Interviewer: Which surface of the target does the binder cover?

Designer: A patch made mostly of loops, bordered by parts of helices, on a Pseudomonas protein containing a DnaK suppressor protein DksA N-terminal domain. The structures and binding changes alike are computed, not measured.

Interviewer: The target sequence is: MTKEELLAMPAADYMNDVQLAFFRNLLLARLEELHVHYRDGKVQLESLENAADPADQAGVEEQRMFLGRSLQRDAAAIQEVKVALNDMESSYGFSVLTGEPIGLERLLVCPTAMYTVDEQNRRERHQLHLARTA

The starting design, a 92-residue minibinder, is: GASLDEQLEALREMVELKRERRAAGGARDPEAEARIFRKIEEARRELAAIYREIEDDLPEGSPEQEAALEEHEEQKKELIRLIRLFQRVSGQ

Here is the predicted structure of the unmutated complex.
């Protein structure tokens, strides 16, 4: 099934078995990509060797920090994909806040999205306001 | 509120009746399916409106808001359950 065929389906078909299978396959492919990227980052991190020269060691520490942050991002993304896959039997494609459809176009771009665009915008504005009260 | 609870009860009855008829060998009924779909859309709109009222009208973090969000969450879960059941019995 192509993206165009998916988007042409009637509104009543939203997240029926056909559409859920489409997103399940998309999420499984994304999960595999993330696992590969994570494993590659772990190999690179494990291959770093300390250096006796302080200037060279500073470069090693910078690369270690970069890889550490990359692994954390991959781990968080993997968890998001696992949550979305687990929701396939229940509420995938519907907002965790309101129950509104998140929408096929938004999920094609961000298949782990848990909010509609409007909901996400409201949450980001609210979080920005709270951060400014520190 | 009461209006969404009434909508969910009506939906539950319509979807369960459809399930029983299909299990007994009944054919698809596109007009009944269209009625159920319209009721689902009405309930979705009401569910979203209720959430917005809770956010707009009640102080963030207040006990009143938390209680209203809990009730809204249960209504949301029931609507999504009914949507899934409807889709399974409609063969979609």
């Amino acid at each position: 099934m192509t993206k165009e065929e998916l988007l042409a389906m009637p509104a009543a078909d939203y997240m029926n078995d056909v559409q859920l299978a489409f997103f399940r396959n998309l999420l499984l492919a994304r999960l595999e990509e993330l696992h590969v990227h994570y494993r590659d980052g772990k190999v690179q991190l494990e291959s770093l060797e300390n250096a006796a020269d302080p200037a060279d060691q500073a470069g090693v520490e910078e690369q270690r920090m970069f890889l550490g942050r990359s692994l954390q991002r991959d781990a968080a993304a993997i968890q998001e994909v696992k949550v979305a896959l687990n929701d396939m039997e229940s509420s995938y494609g519907f907002s965790v806040l309101t129950g509104e459809p998140i929408g096929l176009e938004r999920l094609l771009v961000c298949p782990t999205a848990m909010y509609t665009v409007d909901e996400q915008n409201r949450r980001e504005r609210h979080q920005l306001h709270l951060a400014r009260t520190a | 509120g009461a209006s969404l609870d009434e909508q969910l009860e009506a939906l539950r009855e319509m979807v369960e009746l459809k399930r029983e008829r299909r299990a007994a060998g009944g054919a698809r009924d596109p007009e009944a399916e269209a009625r159920i779909f319209r009721k689902i859309e009405e309930a979705r709109r009401e569910l979203a409106a209720i959430y917005r009222e809770i956010e707009d009208d009640l102080p963030e973090g207040s006990p009143e808001q938390e209680a209203a969000l809990e009730e809204h969450e249960e209504q949301k879960k029931e609507l999504i359950r009914l949507i899934r059941l409807f889709q399974r019995v409609s063969g979609q």

Each variant is made from the best design so far, the baseline, and compared with it. Would Q87M likely compromise the binder's hold on the target?

Designer: Yes, the hold is predicted to weaken. Methionine replaces a polar amide on the binder's helix 3 with a flexible, nonpolar chain. Neither design can be placed reliably on the target, so contacts can't explain the loss.

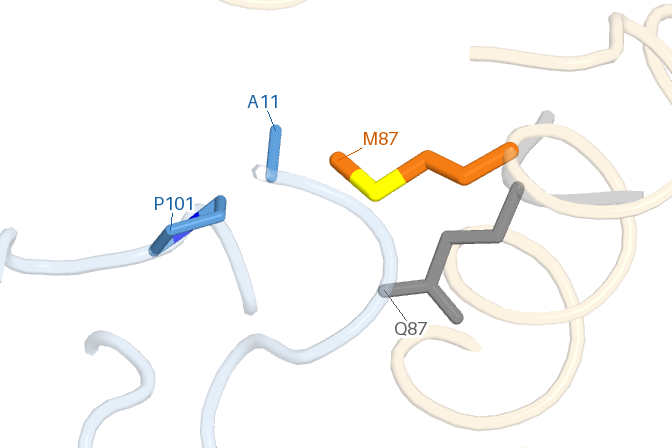
Q87M near target Ala11 and Pro101, with the old binder laid onto the new pose, the old side chain gray, the new one orange and target residues blue. These views use one predicted model apiece and draw its polar contacts as dashes; the discussion ignores those that don't recur across predictions.

Interviewer: Does R84E push affinity up or down, in your opinion?

Designer: Down, by the prediction. It turns a positive charge on helix 3 negative. That might suit a target with several acidic surface residues poorly, but both poses are too uncertain to tell.

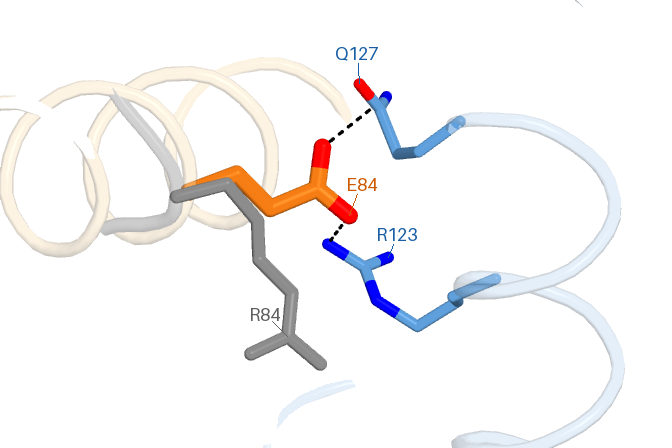
R84E with target Arg123 and Gln127, the old binder laid onto the new pose.

Interviewer: Describe the change in predicted affinity from Q87Y.

Designer: Predicted affinity falls. Tyrosine puts a bulky ring on helix 3, and the binder still has no settled placement. Like methionine, it offers more nonpolar surface than glutamine, which apparently isn't enough here.

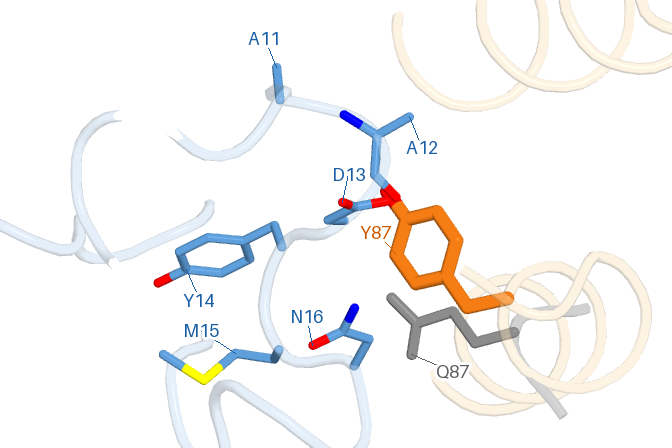
Q87Y beside the target stretch from Ala11 to Asn16.

Interviewer: Would the I80K variant bind less well than the baseline?

Designer: Yes, it is expected to bind less well. A branched hydrophobic residue on helix 3 becomes long and charged. Lysine is generally costlier to bury, though there is no dependable pose to show whether that matters.

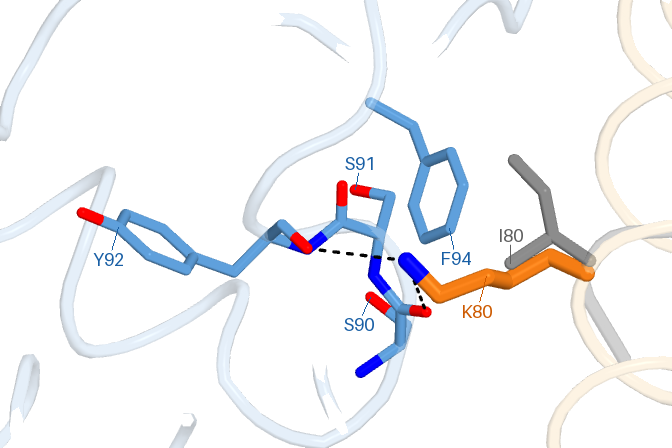
I80K with target Ser90, Ser91, Tyr92 and Phe94.

Interviewer: Is E55L likely to loosen the binder's hold?

Designer: Yes, the modelled hold loosens. Leucine removes a negative charge from helix 2. Where the binder sits is unclear before and after, so the cause remains open.

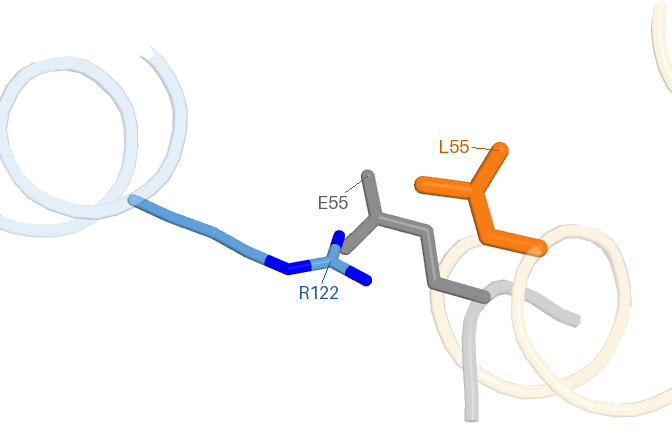
E55L beside target Arg122.

Interviewer: Which way do you think F37L moves affinity?

Designer: The computed affinity goes down. This helix 2 position stays hydrophobic but loses its aromatic ring and some bulk. Neither design gives trustworthy contacts to account for the drop.

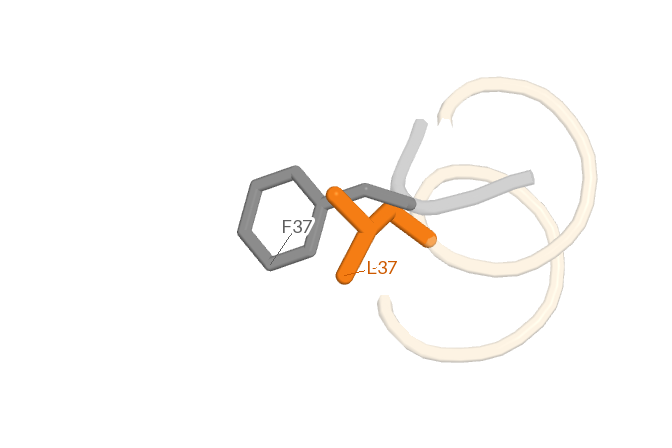
F37L with the old binder laid onto the new pose and no target residue close enough to draw.

Interviewer: What happens to predicted affinity with Y51D?

Designer: It falls. A large aromatic residue on helix 2 gives way to a short, charged one that is less favorable in helices. That could cost packing or helix stability, but the poses are too doubtful to say.

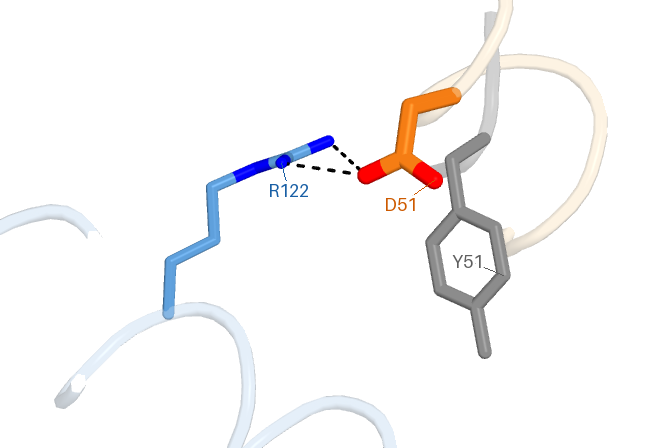
Y51D with target Arg122, the old binder laid onto the new pose.

Interviewer: Would the R44F variant bind less well than the baseline?

Designer: No, it is predicted to bind far better. With Arg44 on helix 2, the binder has no reliable placement. With Phe44 it takes a defined pose, resting the ring against the target's loop residues Phe94, Gly99 and Pro101. That largely nonpolar patch probably accepts a hydrophobic group more readily than a charge. This variant becomes the baseline.

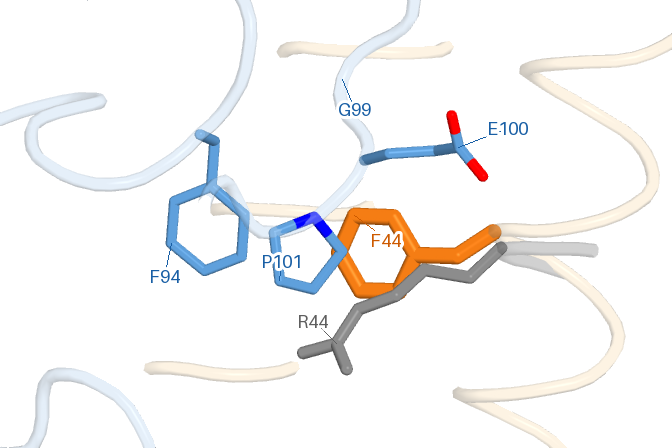
R44F with target Phe94, Gly99, Glu100 and Pro101.

Interviewer: Would K76F compromise that hold?

Designer: Yes, severely, according to the prediction. Lys76, on the binder's helix 3, donates a hydrogen bond to the backbone of target Val96 and lies against target Gly99. A phenylalanine side chain can't make that bond, which may be why the pose becomes uncertain again.

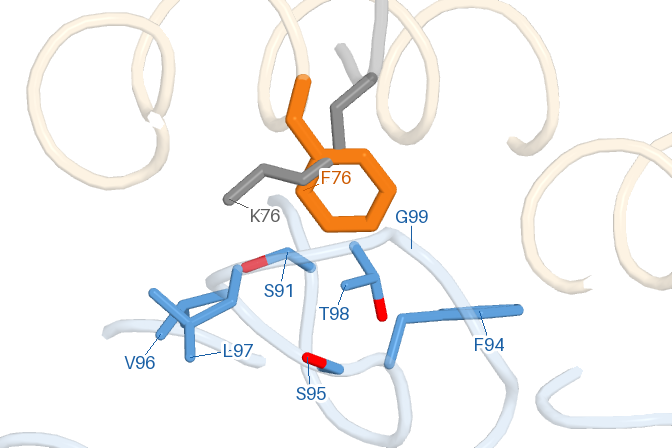
K76F with target Ser91 and the loop from Phe94 to Gly99.

Interviewer: What's your view on F44M: affinity up or down?

Designer: Up, as modelled. Met44 keeps the ring's contacts with target Phe94 and Pro101, and touches Glu100 in place of Gly99. It is still nonpolar, unlike the original arginine, and its flexible chain may follow the loop better than a rigid ring. Met44 is carried forward.

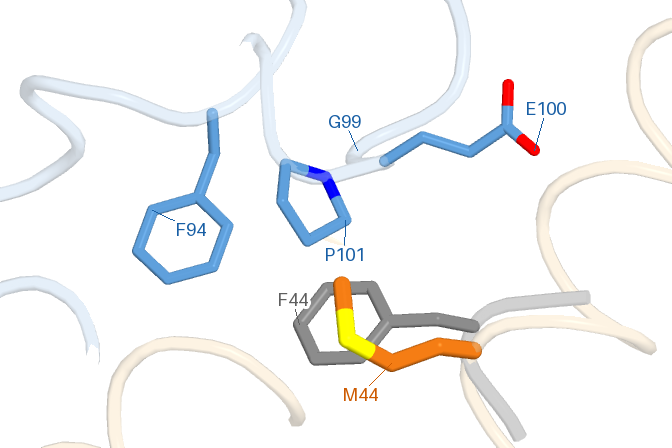
F44M with target Phe94, Gly99, Glu100 and Pro101.

Interviewer: Describe what E55Q does to predicted affinity.

Designer: Predicted affinity drops. In the baseline, binder Glu55 forms a salt bridge with Arg122 on a target helix. Glutamine has nearly the same shape without the charge and makes no lasting target contact, so the charge is probably what helps in this design.

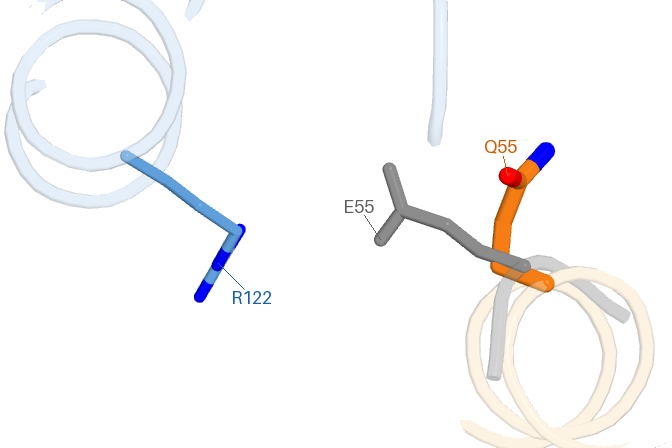
E55Q beside target Arg122.

Interviewer: Would a variant with both M44F and K76V bind less well than the baseline?

Designer: Yes, far less well in the prediction. It replaces the methionine that meets target Phe94, Glu100 and Pro101 and the lysine that bonds to target Val96, and no clear pose remains. The earlier Phe44 design has a defined pose and differs only in keeping Lys76, which points to the valine as the larger problem.

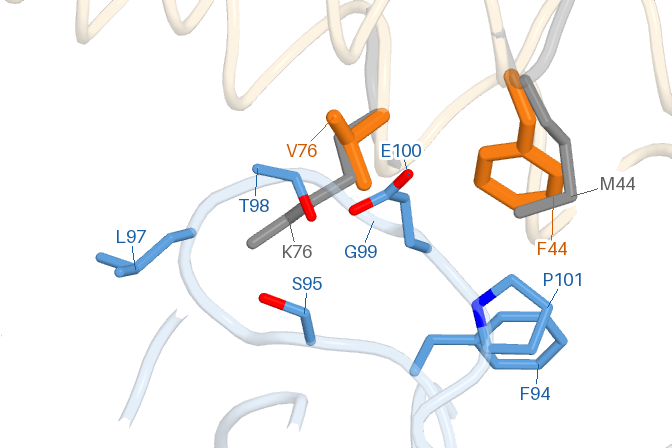
M44F and K76V laid onto the earlier design's pose, with target residues including Phe94, Gly99 and Pro101.

Interviewer: Would R52W together with Q87A likely compromise the hold?

Designer: Unlikely; the hold is predicted to tighten. On helix 2, Arg52 only grazes target Glu100, whereas Trp52 lies against target Thr98, Glu119 and Arg122. Its broad ring may cover the carbon portions of those polar side chains. On helix 3, Gln87 hydrogen-bonds to the backbone of target Ala12 and Tyr14 and touches Asn16. The smaller Ala87 gives up those bonds and sits against target Asp13 and Asn16.

Elsewhere, binder Arg84 gains packing against target Ser90 and Phe94, while binder Glu55 loses its salt bridge. The substitutions arrive together, so neither can take the credit alone. Both enter the baseline.

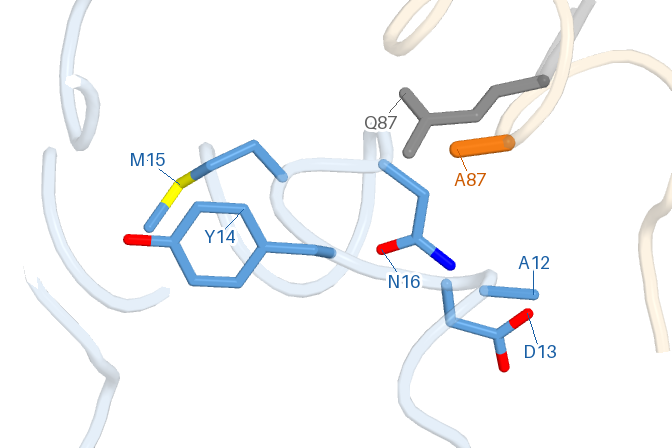
Q87A beside the target stretch from Ala12 to Asn16.

Interviewer: Do you expect K76L to push affinity up or down?

Designer: Sharply down, in the prediction. Leucine suits a helix, but it has no side-chain donor for the backbone of target Val96. The binder loses its defined placement, suggesting that nonpolar bulk can't replace that hydrogen bond.

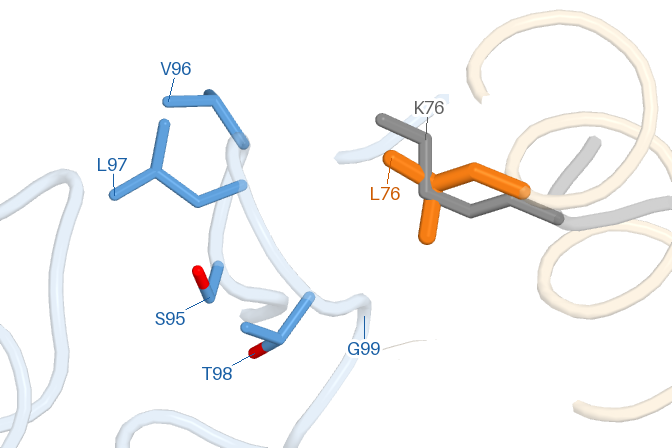
K76L with the target loop from Ser95 to Gly99.

Interviewer: How does predicted affinity change with F37L plus I83L?

Designer: It declines. Leu37 touches target Ala11 and Ala12 as Phe37 does, and Leu83, on helix 3, meets target Phe94 as Ile83 does. The variant even adds a salt bridge from binder Arg28 to target Asp13, packing of binder Lys76 against target Thr98, and a contact between binder Met44 and target Phe94 that the baseline no longer has. The contacts don't explain the decline, and I can't divide it between the substitutions.

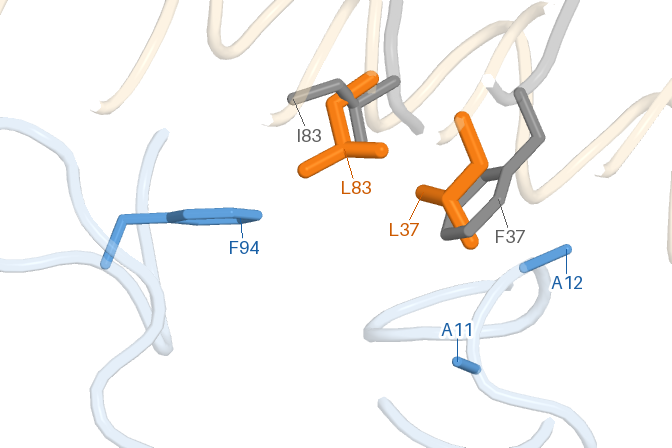
F37L and I83L with target Ala11, Ala12 and Phe94.

Interviewer: Would the variant carrying K76R and I80K bind less well than the baseline?

Designer: Yes, its computed binding is far weaker, and its placement is unresolved. Arginine keeps the positive charge, but its broader tip may fit poorly by target Val96. Meanwhile, Lys80 puts a charge where binder Ile80 rests against target Ser91 and Phe94. Either substitution, or both, could be responsible.

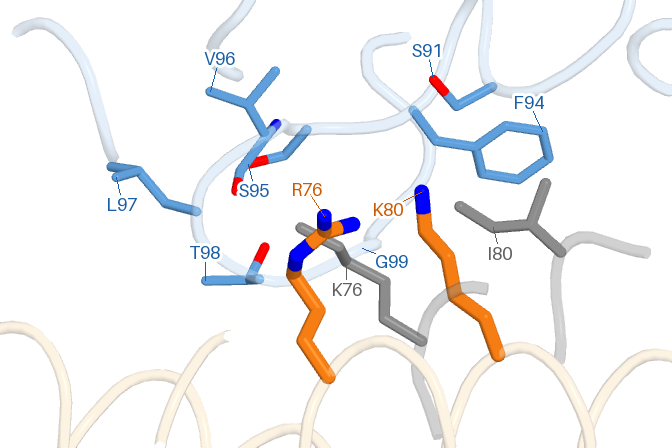
K76R and I80K with target Ser91 and the loop from Phe94 to Gly99.

Interviewer: Are K76T and A87M together likely to weaken the hold?

Designer: Yes, the predicted hold weakens greatly, and no dependable pose survives. Threonine can donate a hydrogen bond but is probably too short to reach target Val96. Methionine adds bulk where binder Ala87 meets target Asp13 and Asn16. This variant can't separate the two effects.

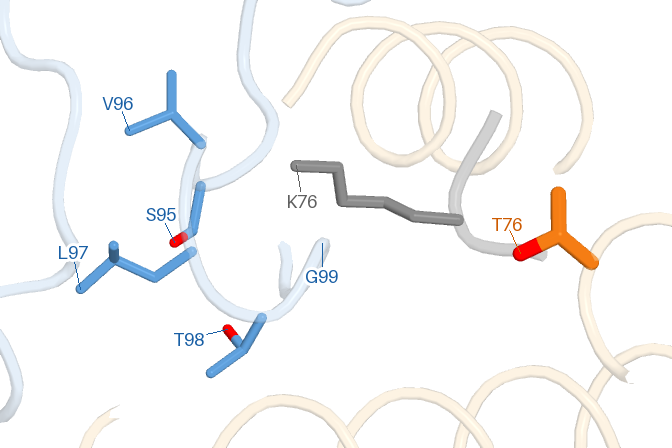
K76T laid onto the earlier design's pose, with the target loop from Ser95 to Gly99.

Interviewer: And your opinion of K76M: affinity up or down?

Designer: Far down, as computed. Methionine is unbranched like lysine, and here the binder keeps a defined pose, with Met76 against target Val96, Thr98 and Gly99. The backbone hydrogen bond is gone, however. Since packing remains, I infer that lysine's charged, hydrogen-bonding tip is what matters.

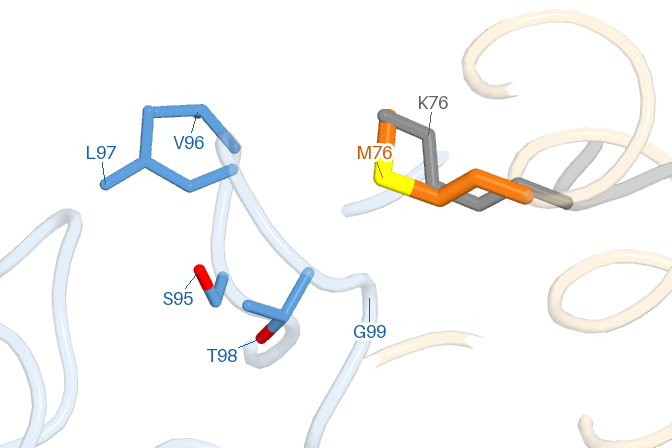
K76M with the target loop from Ser95 to Gly99.

Interviewer: Which design comes out best overall?

Designer: The one carrying R44M, R52W and Q87A relative to the start. It is predicted to bind far better than the starting design, and its interface is modelled with confidence.

Its sequence is: GASLDEQLEALREMVELKRERRAAGGARDPEAEARIFRKIEEAMRELAAIYWEIEDDLPEGSPEQEAALEEHEEQKKELIRLIRLFARVSGQ

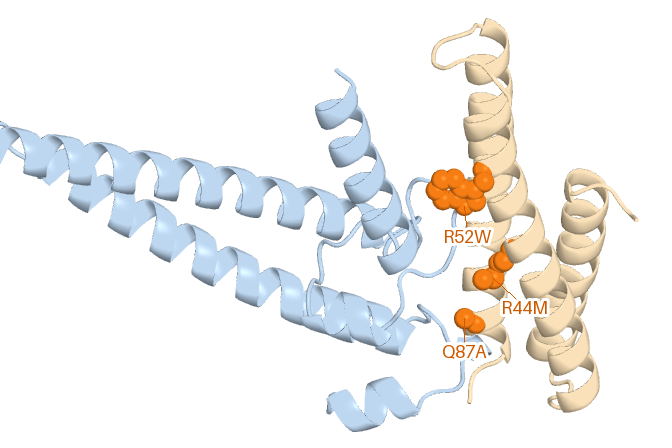
The whole final complex, with the target pale blue, the binder pale orange and the side chains that differ from the start as orange spheres.

Interviewer: What does this target want from a binder?

Designer: The predictions favor two helices covering the target loop from Phe94 to Pro101, with a lysine at binder position 76 bonding to the backbone of target Val96. They also favor a nonpolar residue at binder position 44 beside target Pro101, with methionine ahead of phenylalanine and both far ahead of arginine. A broad tryptophan at 52 and a small alanine at 87 are favored as a pair.

Around these, binder Ile80 and Ile83 cover target Phe94, binder Ala48, Tyr51 and His72 gather around target Thr98, and binder Phe37 meets target Ala11 and Ala12. Binder Arg84 hydrogen-bonds to the backbone of target Met88 and Ser90, and binder Arg88 forms a salt bridge with target Asp17. Support for these positions is thinner, since none is changed alone in a design with a defined pose.

The predictions argue against the charged replacements Y51D, I80K and R84E, and against leucine at 37 or methionine or tyrosine at 87, though that evidence comes from uncertain poses or paired substitutions. They prefer glutamate at 55 in designs that still have Arg52, but its salt bridge is absent from the final design. Above all, they favor keeping Lys76: every variant that replaces it, alone or in a pair, is predicted to bind far worse.